# Side-chain replacements in a minibinder against a G39P domain protein

The surface covered by this binder lay near the C-terminal end of its target, a replicative helicase inhibitor G39P N-terminal domain-containing protein. There, a short helix bearing valines and leucines led through a proline-rich loop into a longer helix that mixed hydrophobic and charged side chains.

Target sequence: MTHDQIVQLLQVITTYDSRKLDGPTVAAWKEAAARARWDFPRALEAVHQHYATSTAWLMPGHVTEAIKAARRQPAPVSEVLAELTSAPPASPERRAELMAEIKRLADAKRVP

Starting binder, 63 residues in three helices: SSETDFVDALVYVFDNVEDDEVKLEYLEEIYRQFSQAPDREDYAEKLELLKDLIDNMRAEINQ

Predicted starting complex, target first:
């Protein structure tokens, strides 16, 4: 995660628990995120889920464990696919670009 | 159309899912659902490409 993403994540956290946002805190959370290989969407979901169901002080370990659990038990794909019908469709250019990328990846591996 | 939904689902997964094991699981489910669609013949070539990609990703993860 980038520095700006860590700052944004911590800004969301401080909205819930009013913790002080300072340089040492940003550095510590950036290090934790790097070691546990966080992605921003999952880390943000972990923060919201934690404070939706708990009053415990959020530590980087809680975010790491929530991300690990999400990676081992992904959301039901049928629910994700149902949500796609409500999302804006991809541009024709993006669709064509992706299908070309898929063809390249499929063909590159078929030649052993 | 079902073909448009198929391609848009693939775009969603590639743009939003970075973990290869999670991505593979989404791609496998997309393949399973859309290969059973009544109009699957309209995009059979794209389904075959997805199948080949899934097979390649499985081989890479199991390496």

Every structure and outcome described here reflects a computational model's judgment of the interface, and none was measured in a laboratory.

At the start, binder helix 1 ran along the target's loop and both helices, helix 2 faced the short helix, and helix 3 faced the longer one. Each trial made one replacement in the best design so far, called the reference, and was compared with it.

## Trial 1: V7D

Predicted affinity decreased with V7D in binder helix 1, so valine stayed. V7 had rested against the target's R95 and M99, whereas the aspartate variant could not be placed reliably. Despite the nearby arginine, this spot probably suited a nonpolar group that could lie along the carbon portions of those side chains.

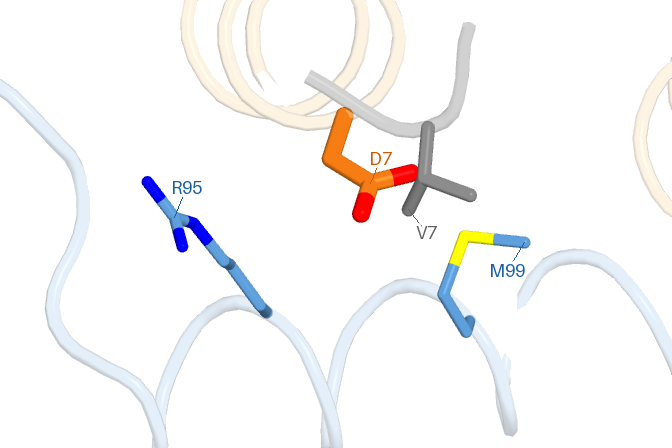
V7D, with the old side chain in gray, the new one in orange, and target residues R95 and M99 in blue. Dashes in these pictures mark polar contacts in a single prediction; the discussion ignores those that don't recur across predictions.

## Trial 2: D15A

The replacement D15A, further along helix 1, lowered predicted affinity and was dropped. D15 had formed a salt bridge with the target's R94, and with alanine no dependable binding arrangement emerged. A lone methyl group may have been a poor substitute for a polar side chain beside that arginine.

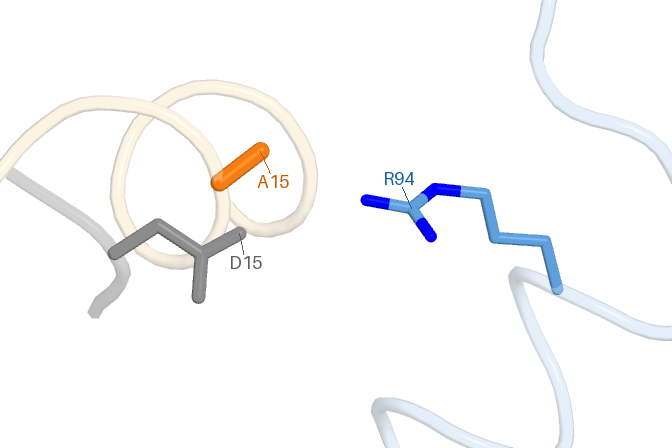
D15A beside target residue R94.

## Trial 3: L10Y

With L10Y in helix 1, predicted affinity decreased sharply, and leucine was retained. L10 had touched I102 on the target's longer helix, but the tyrosine variant had no convincing placement. Tyrosine is bulkier and ends in a hydroxyl, so it may have crowded a snug hydrophobic space.

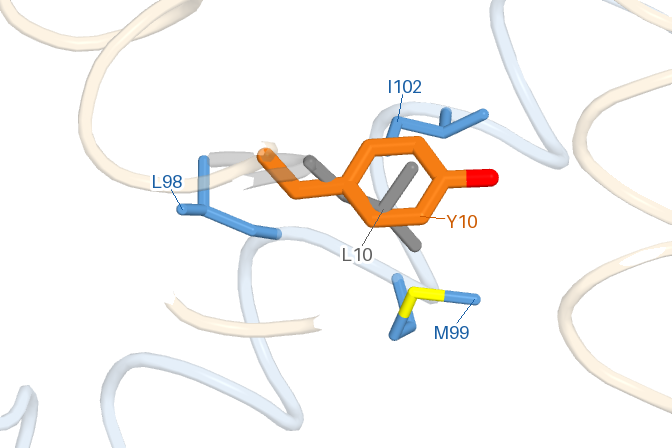
L10Y among target residues L98, M99 and I102.

## Trial 4: A9Q

A9Q in helix 1 increased predicted affinity and became part of the reference. Alanine had only grazed the target's L81 and L84, while the longer glutamine settled against L84.

The binder also shifted. Its Y12 moved from target L84 to A87, its Y26 reached L84, and its E29 reached V80. The benefit plausibly came from both glutamine's reach and this wider rearrangement.

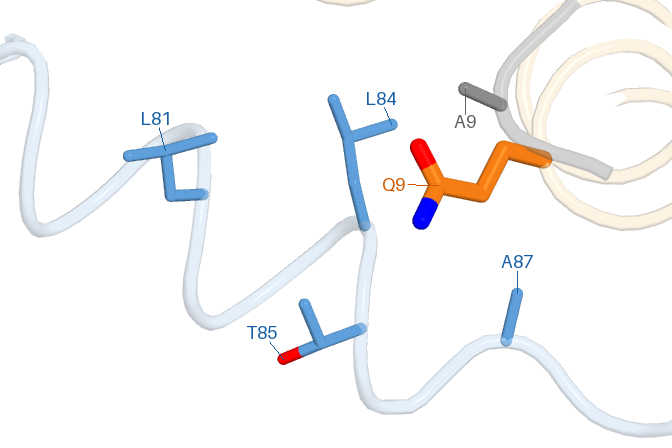
A9Q with target residues L81, L84, T85 and A87.

## Trial 5: N56I

Predicted affinity was essentially unchanged by N56I in helix 3, and the reference kept asparagine. N56 had hydrogen-bonded to the backbone of target L105 and A106. Isoleucine, whose side chain cannot do that, leaned on A106 and K109 instead. Binder E60 gained a salt bridge to K109, while binder L10 and D52 lost contact with I102 and A106, respectively. These gains and losses appeared to cancel.

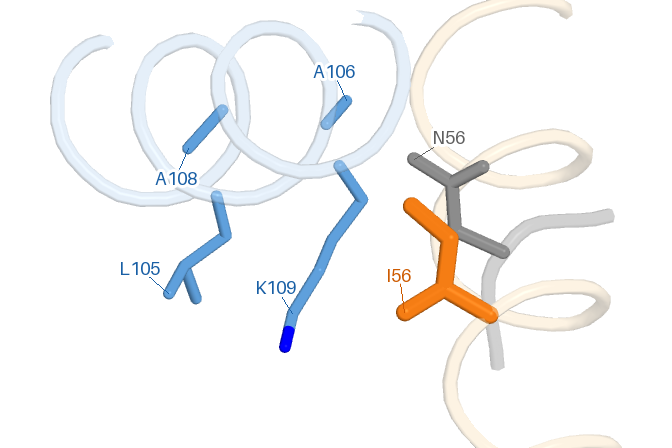
N56I near target residues L105, A106, A108 and K109.

## Trial 6: L49V

L49V in helix 3 brought a decrease in predicted affinity and was set aside. Leucine had lain against target K103, and valine touched I102 as well. Elsewhere, binder L53 gained target A106, binder E29 switched from V80 to V77, and binder Y26 and I30 both lost L84. Looser packing on the short helix, perhaps with valine's weaker preference for helices, may have outweighed the added contacts.

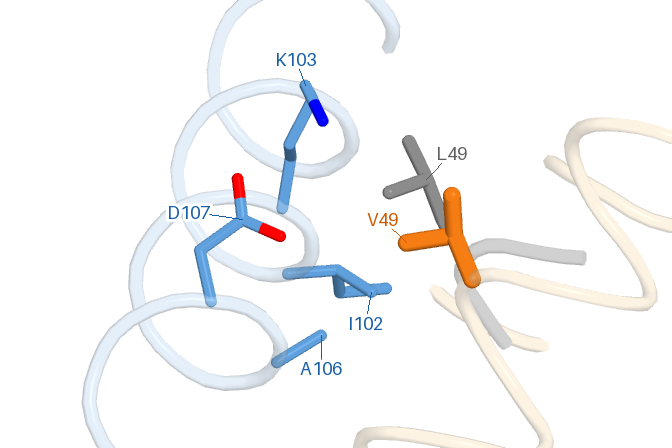
L49V with target residues I102, K103, A106 and D107.

## Trial 7: F14I

After F14I in helix 1, predicted affinity fell steeply, so phenylalanine remained. Its ring had covered the target's L98 and I102, and without it the binder's position became uncertain. Isoleucine is also hydrophobic, which suggested that the ring's breadth and reach mattered here.

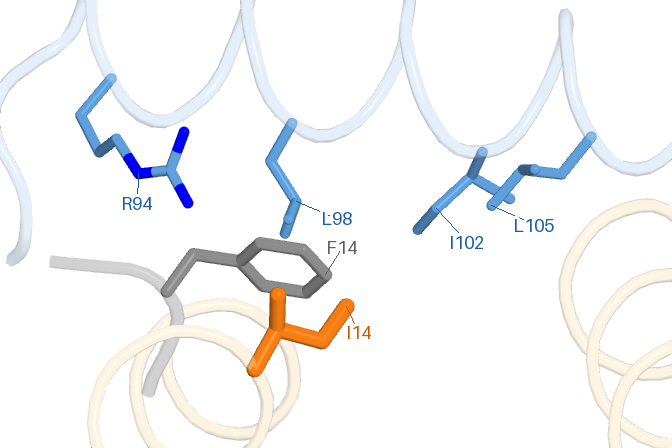
F14I facing target residues R94, L98, I102 and L105.

## Trial 8: E25Y

Predicted affinity increased with E25Y in helix 2, which joined A9Q in the reference. Glutamate had made only glancing contact with target R71, R72 and A75. Tyrosine lay against P74 and V80 and hydrogen-bonded to the backbone of A75. Binder E29 also gained target V77, while binder Q33 lost L81.

Tyrosine seemed well matched to this junction of loop and helix, offering a ring for the nonpolar side chains and a hydroxyl for the exposed backbone.

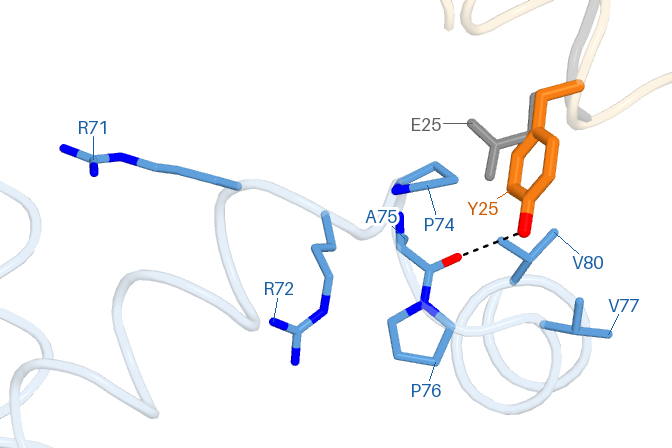
E25Y with nearby target residues, including R71, R72, P74, A75 and V80.

## Trial 9: D15G

D15G in helix 1 caused a large decrease in predicted affinity and was discarded. Aspartate's salt bridge to target R94 was no longer possible, and the model could not settle on a bound position. Beyond removing the polar side chain, glycine makes the backbone more flexible, which may have unsettled the helix carrying the binder's V11 and F14.

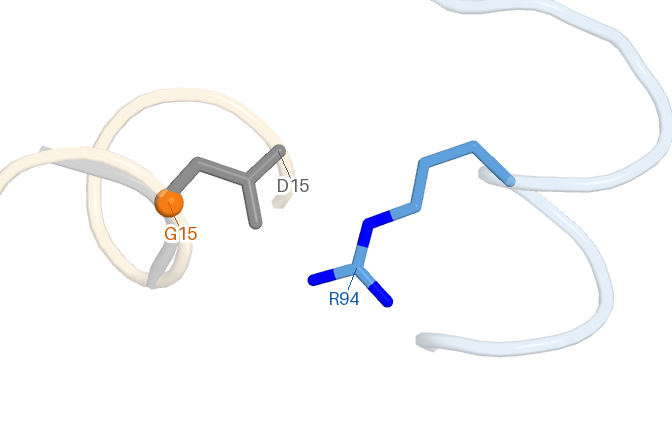
D15G near target R94, with the variant superimposed on the earlier design's pose.

## Trial 10: D52G

D52G in helix 3 left predicted affinity about level, and the reference stood. Aspartate had rested on the target's A106, which glycine scarcely reached. That contact apparently contributed little, and this part of the helix seemed able to accommodate glycine.

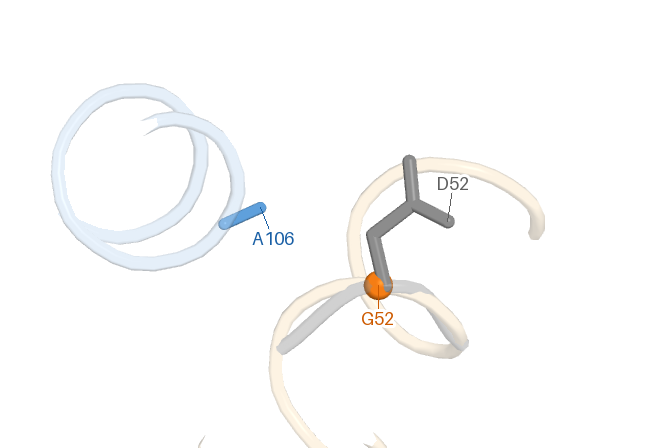
D52G beside target residue A106.

## Trial 11: E29D

Predicted affinity decreased greatly with E29D in helix 2, so it was not adopted. Glutamate had spanned target V77 and V80, whereas aspartate met L81. Binder Y12 gained target L84 but lost its packing and hydrogen bond with E83, and binder Y25 lost its bond to the A75 backbone. Since the charge was the same, the shorter carbon chain was the likely cause, with effects spreading to neighboring contacts.

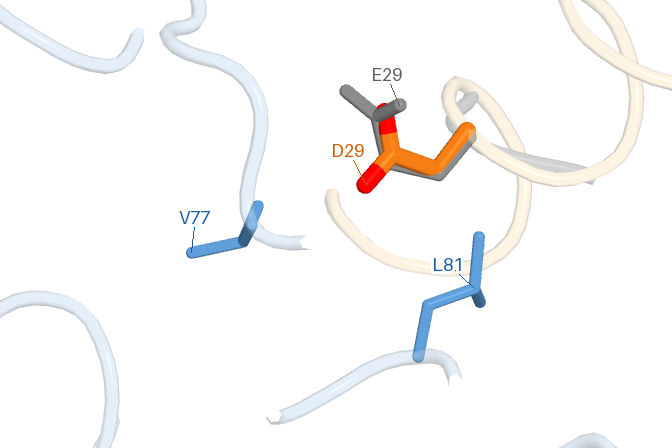
E29D with target V77 and L81, the old binder superimposed on the new pose.

## Trial 12: D52V

D52V in helix 3 made no appreciable difference to predicted affinity, and aspartate stayed. Valine touched target A106 as aspartate had, although binder N56 lost its hydrogen bond to the L105 backbone. Together with D52G, this suggested that neither charge nor bulk mattered much at position 52.

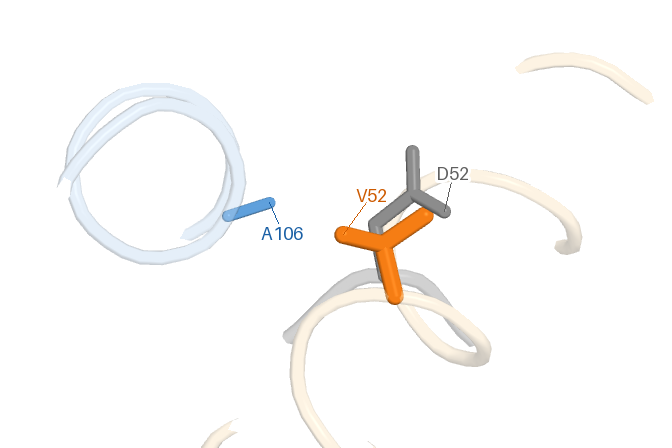
D52V next to target residue A106.

## Trial 13: D8Y

The helix 1 replacement D8Y decreased predicted affinity substantially and was rejected. D8 had nestled against target P89, hydrogen-bonded to the A90 backbone and formed a salt bridge with R95. The tyrosine variant yielded no trustworthy complex. A large neutral ring probably could neither fit beside the loop nor reproduce those polar interactions.

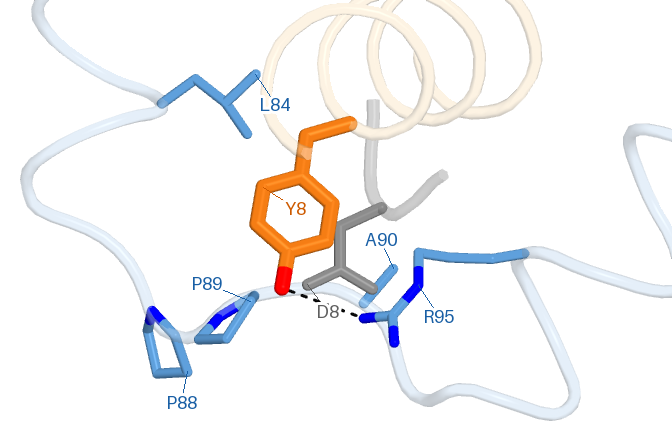
D8Y among target residues L84, P88, P89, A90 and R95.

## Trial 14: A37R

With A37R, in the loop after binder helix 2, predicted affinity held steady, and the reference was unchanged. Neither alanine nor arginine made lasting contact with the target, which probably explained the tolerance. Binder Q33 regained target L81 without evident benefit.

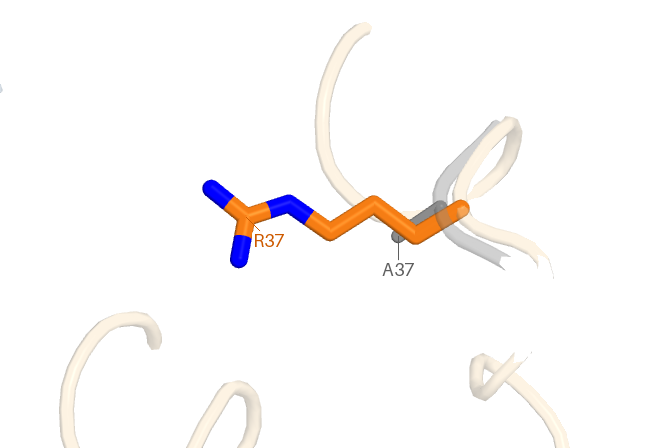
A37R, with no target residue near enough to be drawn.

## Trial 15: E29I

E29I in helix 2 raised predicted affinity and entered the reference alongside A9Q and E25Y. Isoleucine kept glutamate's contacts with target V77 and V80 and added L81. On helix 3, binder D52 gained a salt bridge with target R110. The likeliest explanation was local: a branched hydrocarbon covered this hydrophobic patch without bringing a charge against it.

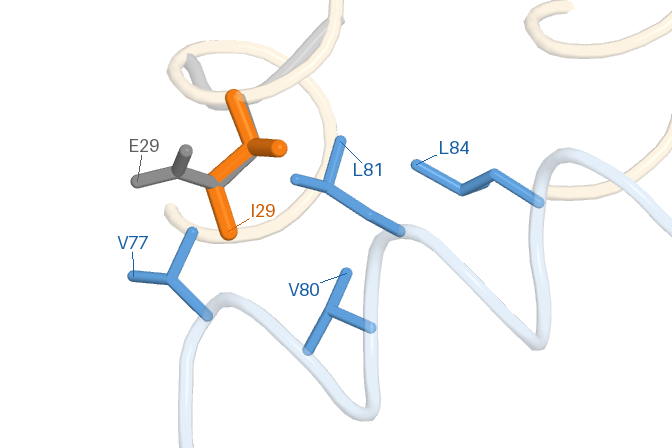
E29I facing target residues V77, V80, L81 and L84.

## Trial 16: I29K

I29K, at the same position, produced a steep decrease in predicted affinity, and isoleucine was kept. Lysine retained target L81 but gave up V77 and V80. Binder Y25 lost its hold on P74 and the A75 backbone, and binder Y26 lost a hydrogen bond to E83. A new bond from binder N56 to the A108 backbone did not compensate. Length alone was apparently insufficient, and a flexible, positively charged chain seemed to suit the patch poorly.

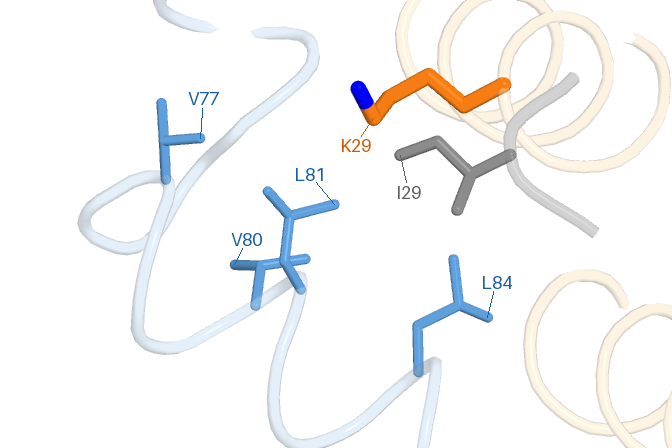
I29K with target residues V77, V80, L81 and L84.

## Trial 17: D15Q

Predicted affinity stayed about the same with D15Q in helix 1, so the reference kept aspartate. The salt bridge to target R94 gave way to a faint contact, implying that the bridge was dispensable in this design. Glutamine may have preserved a polar, helical surface that alanine and glycine did not. The contacts alone did not explain the difference, and these replacements were made in different references.

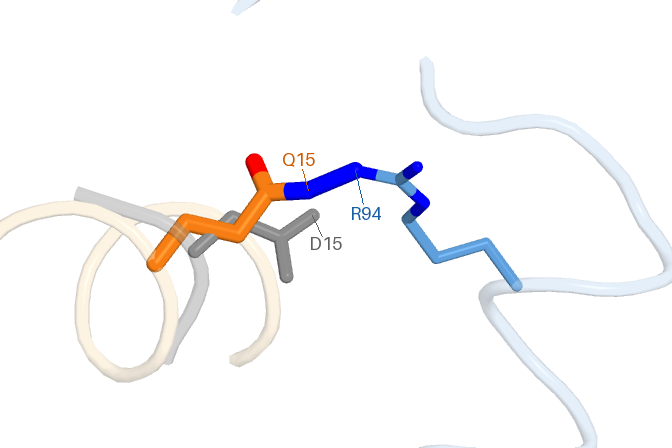
D15Q beside target residue R94.

## The final design

The best design overall carried A9Q, E25Y and E29I. Its predicted affinity was far higher than that of the start, and its interface was modelled with confidence.

Final sequence: SSETDFVDQLVYVFDNVEDDEVKLYYLEIIYRQFSQAPDREDYAEKLELLKDLIDNMRAEINQ

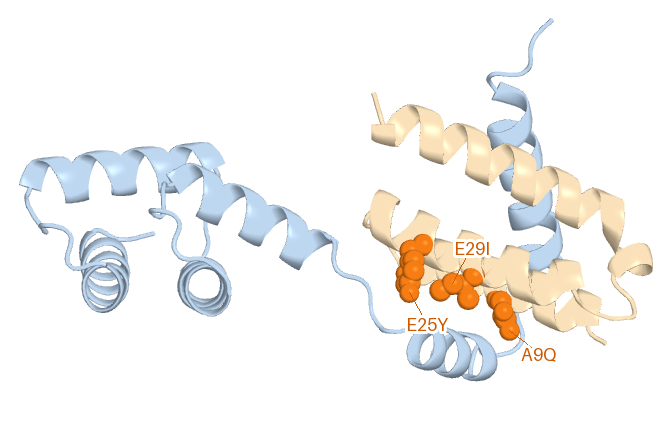
The whole final complex, with the target in pale blue, the binder in pale orange, and side chains that differ from the start as orange spheres.

## What this target wanted from a binder

Against the target's longer helix, the predictions favored hydrophobic side chains of particular shapes: binder V7 beside M99, L10 on I102, F14 across L98 and I102, and L49 along K103. Aspartate at 7, a bulky ring at 10, and smaller branched residues at 14 or 49 all lowered predicted affinity.

At the target's proline-rich loop, they favored the small, acidic binder D8, which engaged both the A90 backbone and R95. Binder position 15 did best with a polar residue, either aspartate or glutamine, making alanine and especially glycine choices to avoid.

Around the target's short helix, they favored binder Q9 reaching L84, Y25 pairing ring contacts with a backbone hydrogen bond, and I29 covering V77, V80 and L81. Charged residues at 29, particularly aspartate and lysine, fared less well. Binder V11, Y12, Y26, I30, K46 and L53 also lined the modelled interface, but were never varied.

Binder positions 37, 52 and 56 tolerated the replacements tried. Overall, the predictions favored preserving the close fit of helix 1 while covering the target's short helix with well-shaped nonpolar and aromatic side chains.